# Mutating a minibinder against a putative pterin-4-alpha-carbinolamine dehydratase

An exposed strand edge asks for backbone hydrogen bonds, while greasy side chains beside it need covering without burying nearby carboxylates unpaired. That was the problem posed by this site on a putative pterin-4-alpha-carbinolamine dehydratase from the Parcubacteria group. All complexes here were modelled, and the binding outcomes are predictions drawn from them, with nothing measured.

Target: MNKPKILTKEEIESGLKNLPGWAYVEDPSTSLGTGKISKEYKFKDFLNAFNFISTLVSYFEEMDHHPDMHIYYNRVVFELQRFDIGGKVTDRDLTVAEEIEKHYSSL

Starting 67-residue minibinder: SSSFKFLSKKELLELIKESSKNKDVRISLKPRKRDKGGKRYYALSVIVKNENGEEEVFYFYFYFDDD

The binder's first strand paired with the target's, Ile27 to target Ile71 and Leu29 to target Met69. Binder Leu12, Ile16 and Phe64 covered a helical patch around target Phe46 and Phe50, while binder Arg34 and Arg40 formed salt bridges to target Glu61. Every mutation below was made in the binder, and each mutant was compared with its parent, the best design up to then.

## Phe6Trp and Gly37Asp

Phe6Trp with Gly37Asp: probably a much worse binder. Neither loop residue had steady contact with the target, and the mutant could not be placed reliably. Losing glycine may have strained its loop, but the two mutations were not separated.

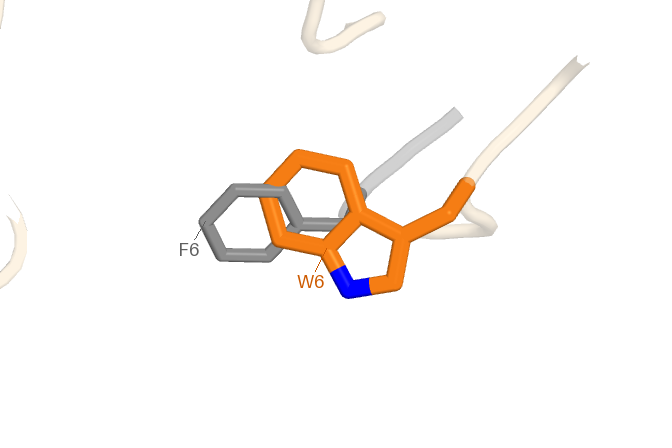
Phe6Trp, with no target residue near enough to draw; close-ups show old side chains gray, new ones orange and target residues blue. Dashes in these pictures mark polar contacts in a single prediction; some don't hold up in repeat predictions, and the text doesn't count them.

## Arg26Glu

For Arg26Glu, the prediction was that binding worsened. Arg26, on the pairing strand, had rested against target Tyr72, and the glutamate version gave no trustworthy complex. Arginine's flat, positive tip suits an aromatic face, so a shorter, negative side chain was plausibly a poorer partner.

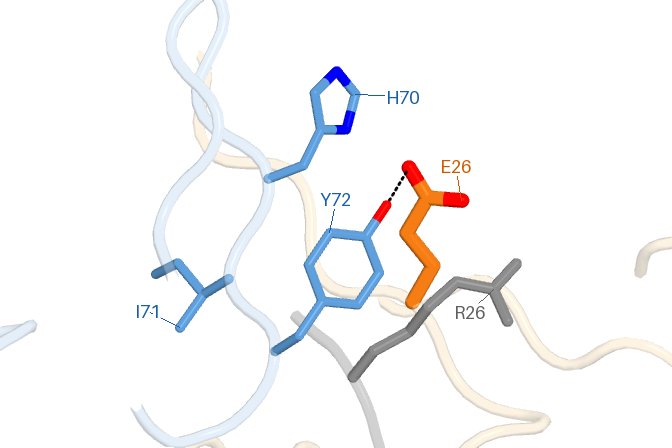
Arg26Glu beside target His70, Ile71 and Tyr72.

## Asn22Asp

With Asn22Asp, the predicted affinity rose, and this mutant became the parent. Neither side chain at this loop position touched the target consistently, so contacts did not explain the gain. Aspartate might have steadied the turn after the helix.

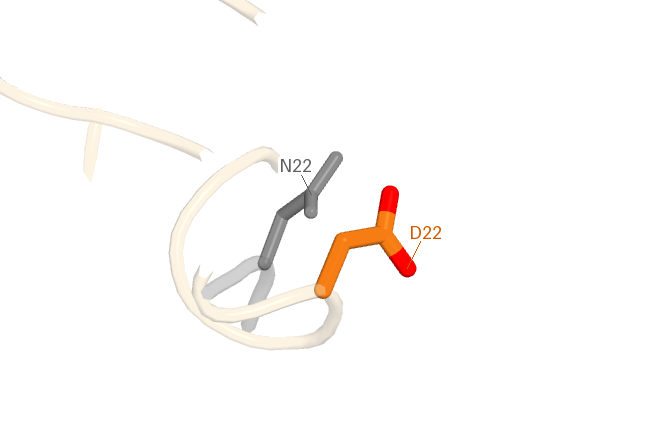
Asn22Asp, with no target residue in range.

## Ile16Leu, Val25Pro, Ile27Val and Lys30Leu

Ile16Leu, Val25Pro, Ile27Val and Lys30Leu together: probably a better binder, and all were kept. Val25 had only grazed the target, whereas Pro25 made a backbone hydrogen bond to target Tyr73. Leu16 still lay against target Phe46, Val27 retained its packing on Phe46 and its pairing with Ile71, and Leu30 leaned on Asp68 as lysine had. Binder Ser20 lost touch with Tyr73.

Proline restricts the backbone and may have positioned its carbonyl to extend the strand pairing, though no mutant isolated that effect.

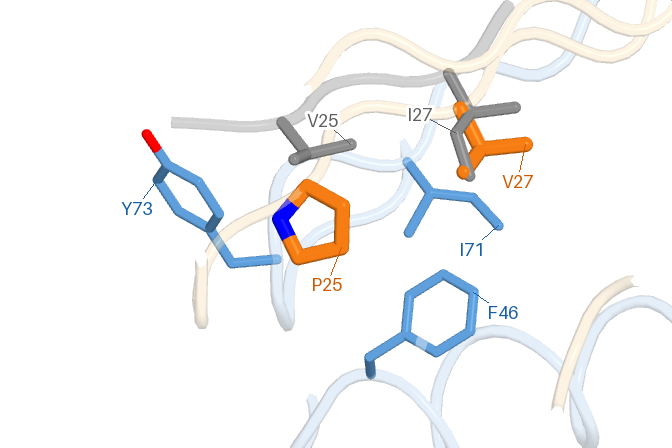
Ile27Val and Val25Pro with target Phe46, Ile71 and Tyr73.

## Phe6Trp, Ser19Leu and Ile47Val

When Phe6Trp, Ser19Leu and Ile47Val were combined, predicted binding worsened sharply. None of these positions held a steady target contact before or after. Elsewhere, binder Arg40 gained a salt bridge to target Glu61, but Pro31 left target Pro67 and Asp68, and Tyr42 lost its hydrogen bond to target His66. That suggested an indirect shift in the fit.

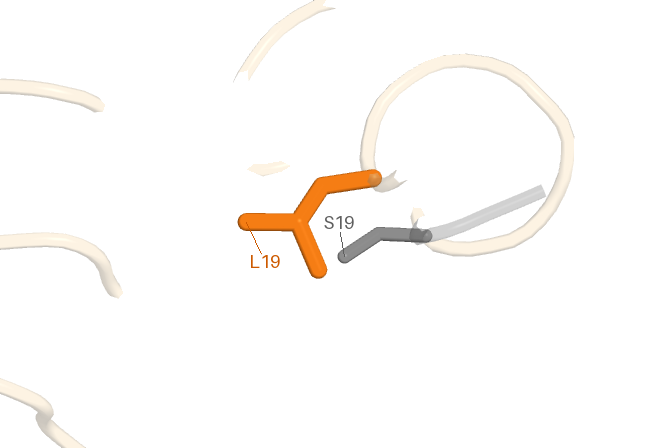
Ser19Leu, with the parent overlaid on the new pose and no target residue nearby.

## Ser2Pro and Ser20Ala

With Ser2Pro and Ser20Ala, the computed affinity fell steeply, and no convincing pose emerged. Neither the N-terminal Ser2 nor the helical Ser20 had been a regular contact in this parent, so the interface offered no explanation.

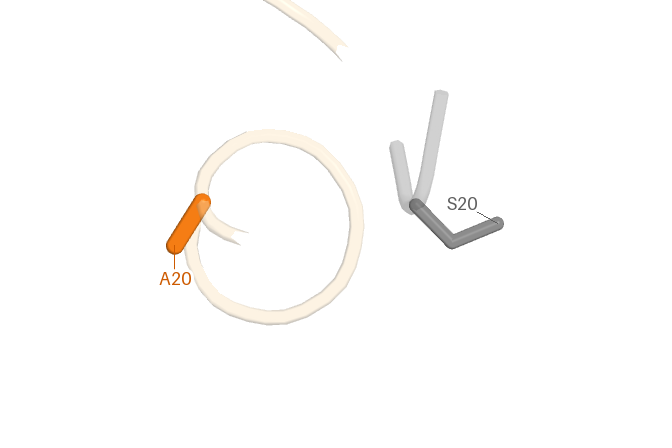
Ser20Ala overlaid on the parent's pose, with no target residue in range.

## Asn50Asp

Asn50Asp: probably a far weaker binder. Asn50, in the second strand, had not engaged the target, yet the mutant's placement became uncertain. The same swap had helped at position 22, so any cost probably reflected local surroundings within the binder.

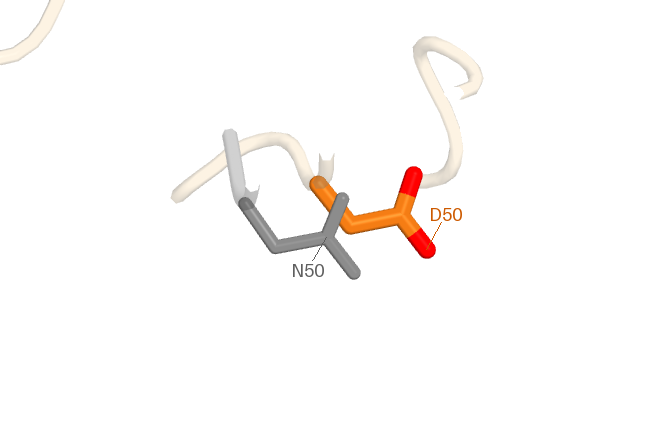
Asn50Asp laid onto the parent's pose, with no target residue close by.

## Asp24Tyr, Arg26Lys, Phe62Gly and Phe64Tyr

The modelled consequence of Asp24Tyr, Arg26Lys, Phe62Gly and Phe64Tyr was much worse binding, without a dependable pose. Asp24 had brushed target Tyr73, and Arg26 had lain on Tyr72. Phe62 had covered target Phe50, and Phe64 had spanned Phe50, Ile53, Ser54 and Val57.

Glycine removes a ring and tends to destabilize strands, while tyrosine brings a hydroxyl to a largely nonpolar patch. Either could have hurt, but the blame could not be divided among the four.

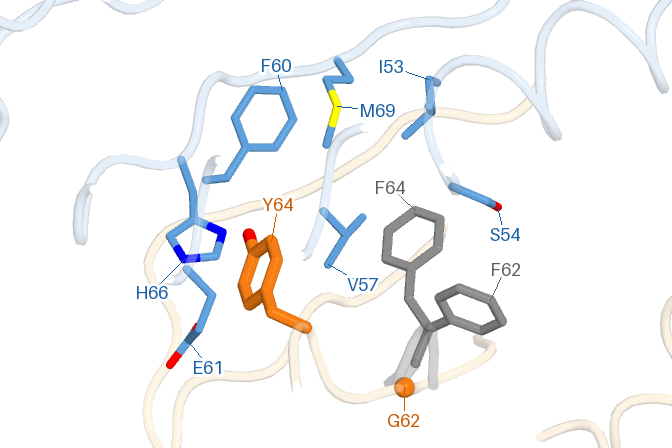
Phe64Tyr and Phe62Gly overlaid on the parent's pose, near target Ile53, Ser54, Val57 and Met69.

## Arg26Asn, Val27Met and Tyr42Phe

With Arg26Asn, Val27Met and Tyr42Phe, the expected affinity dropped a long way, and the complex was poorly defined. Asparagine lacks the reach and charge arginine had offered target Tyr72. Methionine replaced a strand-favoring, branched residue seated on target Phe46 and Ile71. Tyr42 had touched target Met69 and hydrogen-bonded to His66, and phenylalanine has no hydroxyl for that bond. Each was a plausible contributor.

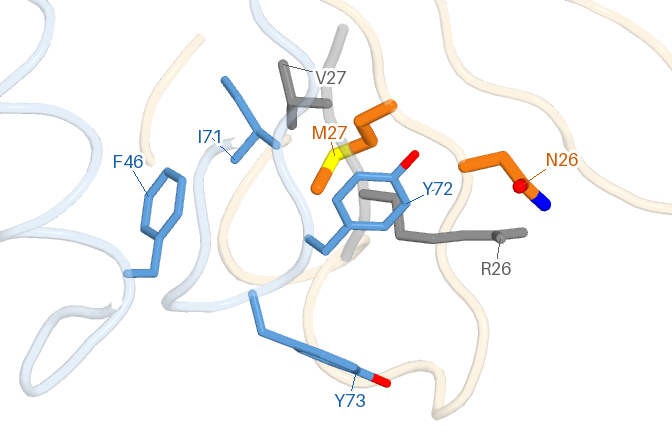
Val27Met and Arg26Asn with target Phe46, Ile71, Tyr72 and Tyr73.

## Ser20Ala

Ser20Ala alone: probably a much worse binder, again with no reliable placement. This mutation was therefore enough for a large predicted loss without Ser2Pro. Since the serine had no stable target contact, its hydroxyl may have mattered for shaping the end of the helix.

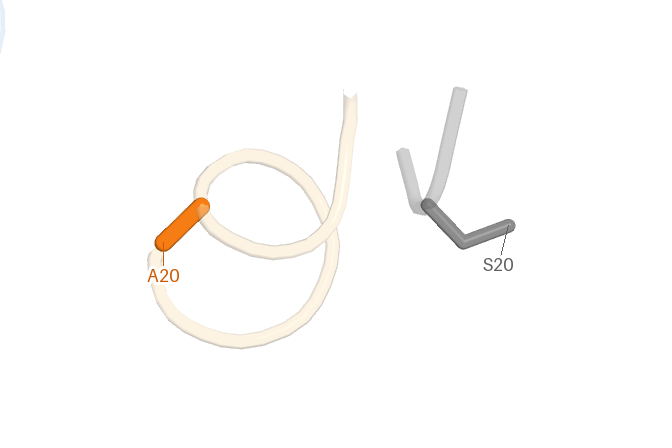
Ser20Ala superposed on the parent's pose, with no target residue near enough to show.

## Ser19Leu, Glu55Asp and Val57Thr

For Ser19Leu, Glu55Asp and Val57Thr, the models indicated far worse binding. Unlike serine, Leu19 reached target Phe46, while the two third-strand positions remained out of contact. Binder Leu16 picked up target Phe50, but Lys9 lost it; Pro31 also came off target Asp68, and Tyr42 off Met69. The new hydrophobic contacts thus came at the expense of existing ones.

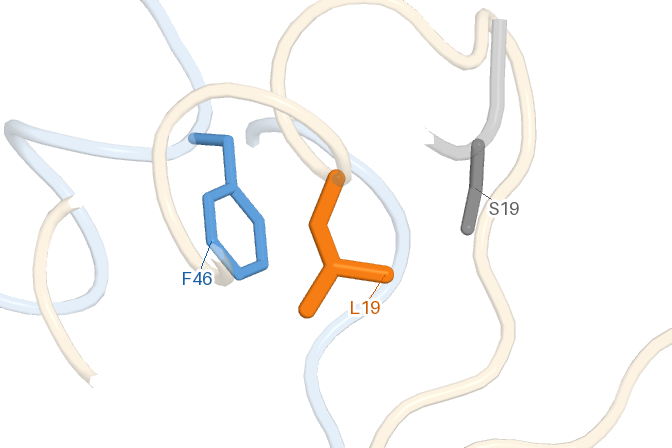
Ser19Leu and target Phe46, with the parent overlaid on the new pose.

## Ser19Leu

With Ser19Leu by itself, the predicted affinity fell heavily. Leu19 again met target Phe46, binder Leu16 gained Phe50, and Ser20 gained Phe46 and Leu47. However, binder Lys9 and Leu12 lost Phe50, and Pro31 lost target Pro67. The helix seemed to have shifted its grip toward its C-terminal end, a poor trade in this parent.

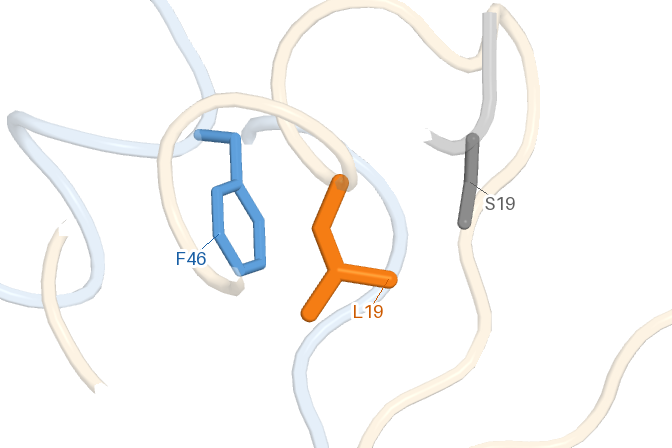
Ser19Leu alone beside target Phe46, with the parent superposed on the new pose.

## Phe4Trp and Ser45Ile

Phe4Trp plus Ser45Ile: probably a better binder, and the next parent. Neither position contacted the target steadily in either form, although binder Arg40 gained a salt bridge to target Glu61. Isoleucine favors strands and may have firmed up the second one, but its share of the gain was unknown.

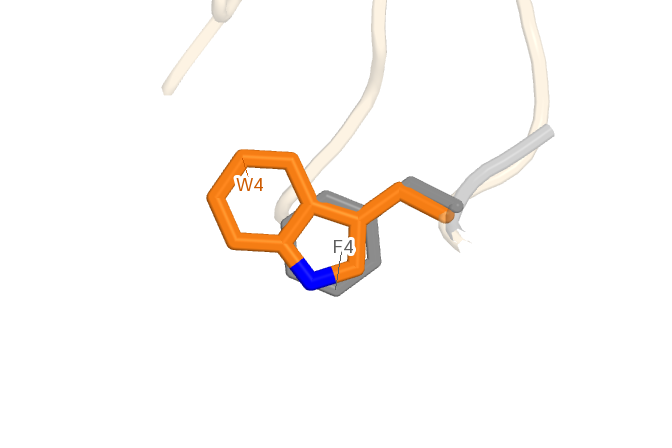
Phe4Trp, with no target residue within drawing distance.

## Pro31Trp

The computed effect of Pro31Trp was that binding worsened greatly, leaving no credible pose. At the end of the pairing strand, Pro31 had nestled against target His66, Pro67 and Asp68. Tryptophan was probably too bulky there, and it also gave up proline's backbone constraint.

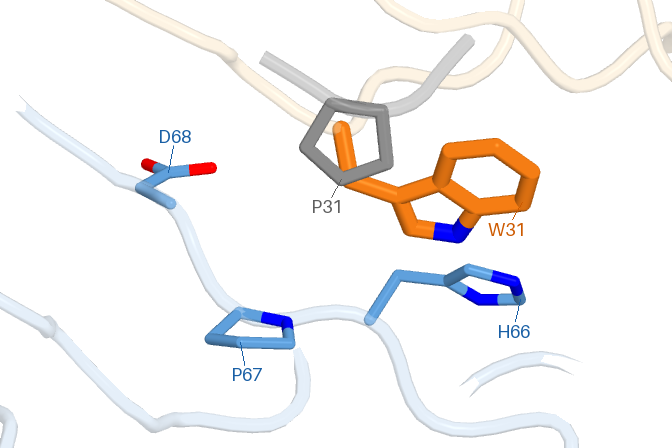
Pro31Trp against target His66, Pro67 and Asp68.

## Ser8Asn and Ser19Leu

With Ser8Asn and Ser19Leu, the modelled affinity rose, and both were carried forward. Loop position 8 stayed out of contact, while Leu19 once more settled on target Phe46. Binder Leu16 gained Phe50, Ser20 gained Leu47 and Pro25 gained Phe46. Binder Lys9 and Leu12 lost Phe50, and Lys9 lost a hydrogen bond to target Asn51.

This resembled the trade made by Ser19Leu alone, except that Pro31 kept its contacts. Asn8, or the inherited Trp4 and Ile45, may have let the binder accommodate the leucine, whose value apparently depended on context.

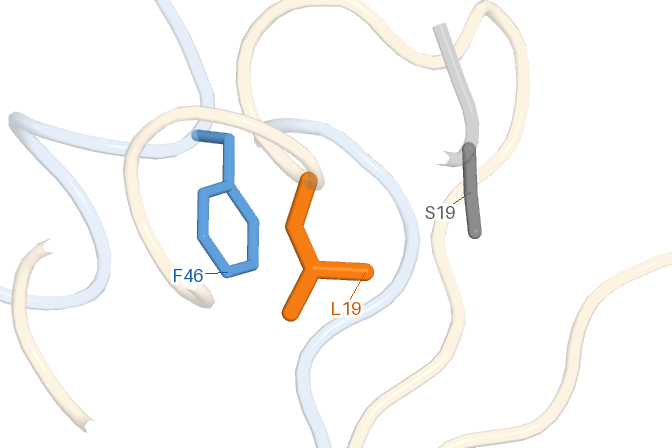
Ser19Leu next to target Phe46, with the parent laid onto the new pose.

## Val57Thr

Val57Thr: probably a neutral change, so it was not kept. Neither residue at this binder position made lasting target contact. Threonine shares valine's branched shape, which presumably let the third strand tolerate it.

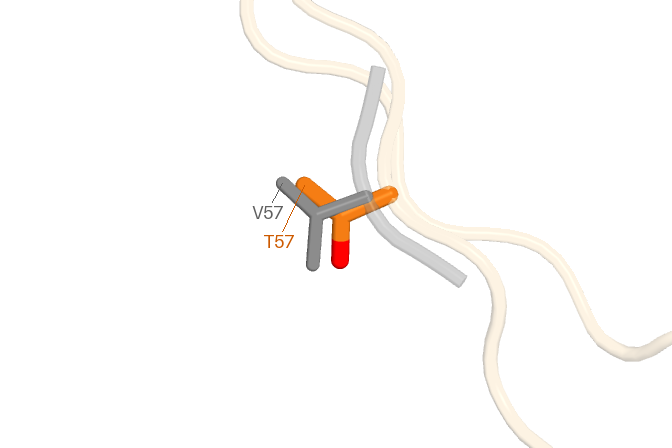
Val57Thr, with no target residue nearby.

## Phe6Trp, Lys23Pro and Tyr41Pro

For Phe6Trp, Lys23Pro and Tyr41Pro, predicted binding improved, and all three were retained. Positions 6 and 41 had no steady target contact, and Pro23 skimmed target Tyr73 just as lysine had. Binder Arg40 gained packing on target Glu61, but Arg34 lost a salt bridge to Asp64, Tyr42 its hydrogen bond to His66, and Phe64 its contact with Ile53.

These contacts did not account for the gain, though the prolines may have stiffened their loops. Phe6Trp had also appeared in two poor mutants and was never tested alone.

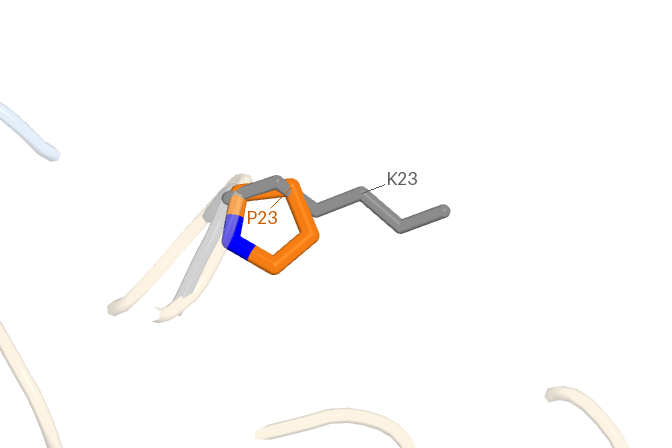
Lys23Pro, with no target residue close enough to draw.

## What the predictions favor

That last mutant was the best overall, with a confidently modelled interface and far better predicted binding than the starting design.

Final sequence: SSSWKWLNKKELLELLKELSKDPDPRVSLLPRKRDKGGKRPYALIVIVKNENGEEEVFYFYFYFDDD

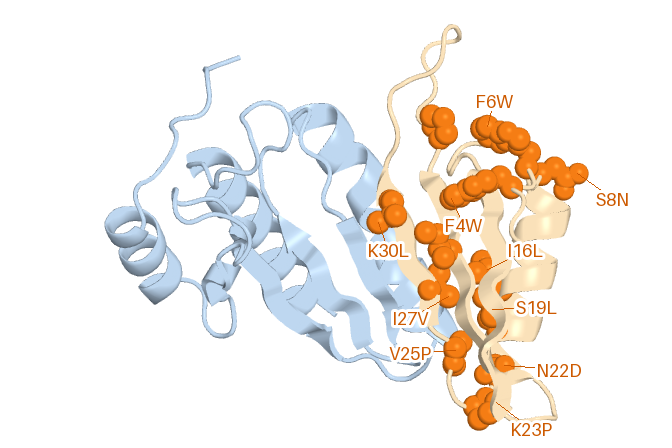
The final complex, with the target pale blue, the binder pale orange and side chains changed from the start as orange spheres.

The predictions favor a binder strand hydrogen-bonded through the backbones of Pro25, Val27 and Leu29 to target Tyr73, Ile71 and Met69. Along it, they favor arginine at 26 for target Tyr72 and a compact proline at 31 for His66 and Pro67, with Ser28 supplying a hydrogen bond to His70.

Target Phe46 and Phe50 call for nonpolar cover, provided by binder Leu16, Val27, Leu29, Phe62 and Phe64, and by Leu19 in a suitable background. At the polar rim, Arg34 and Arg40 supply positive charge for target Glu61.

The models argue against glutamate at binder position 26, tryptophan at 31, alanine at 20 and aspartate at 50, and more tentatively against disturbing the phenylalanines at 62 and 64. They also discourage counting on an added hydrophobic contact without checking what it displaces.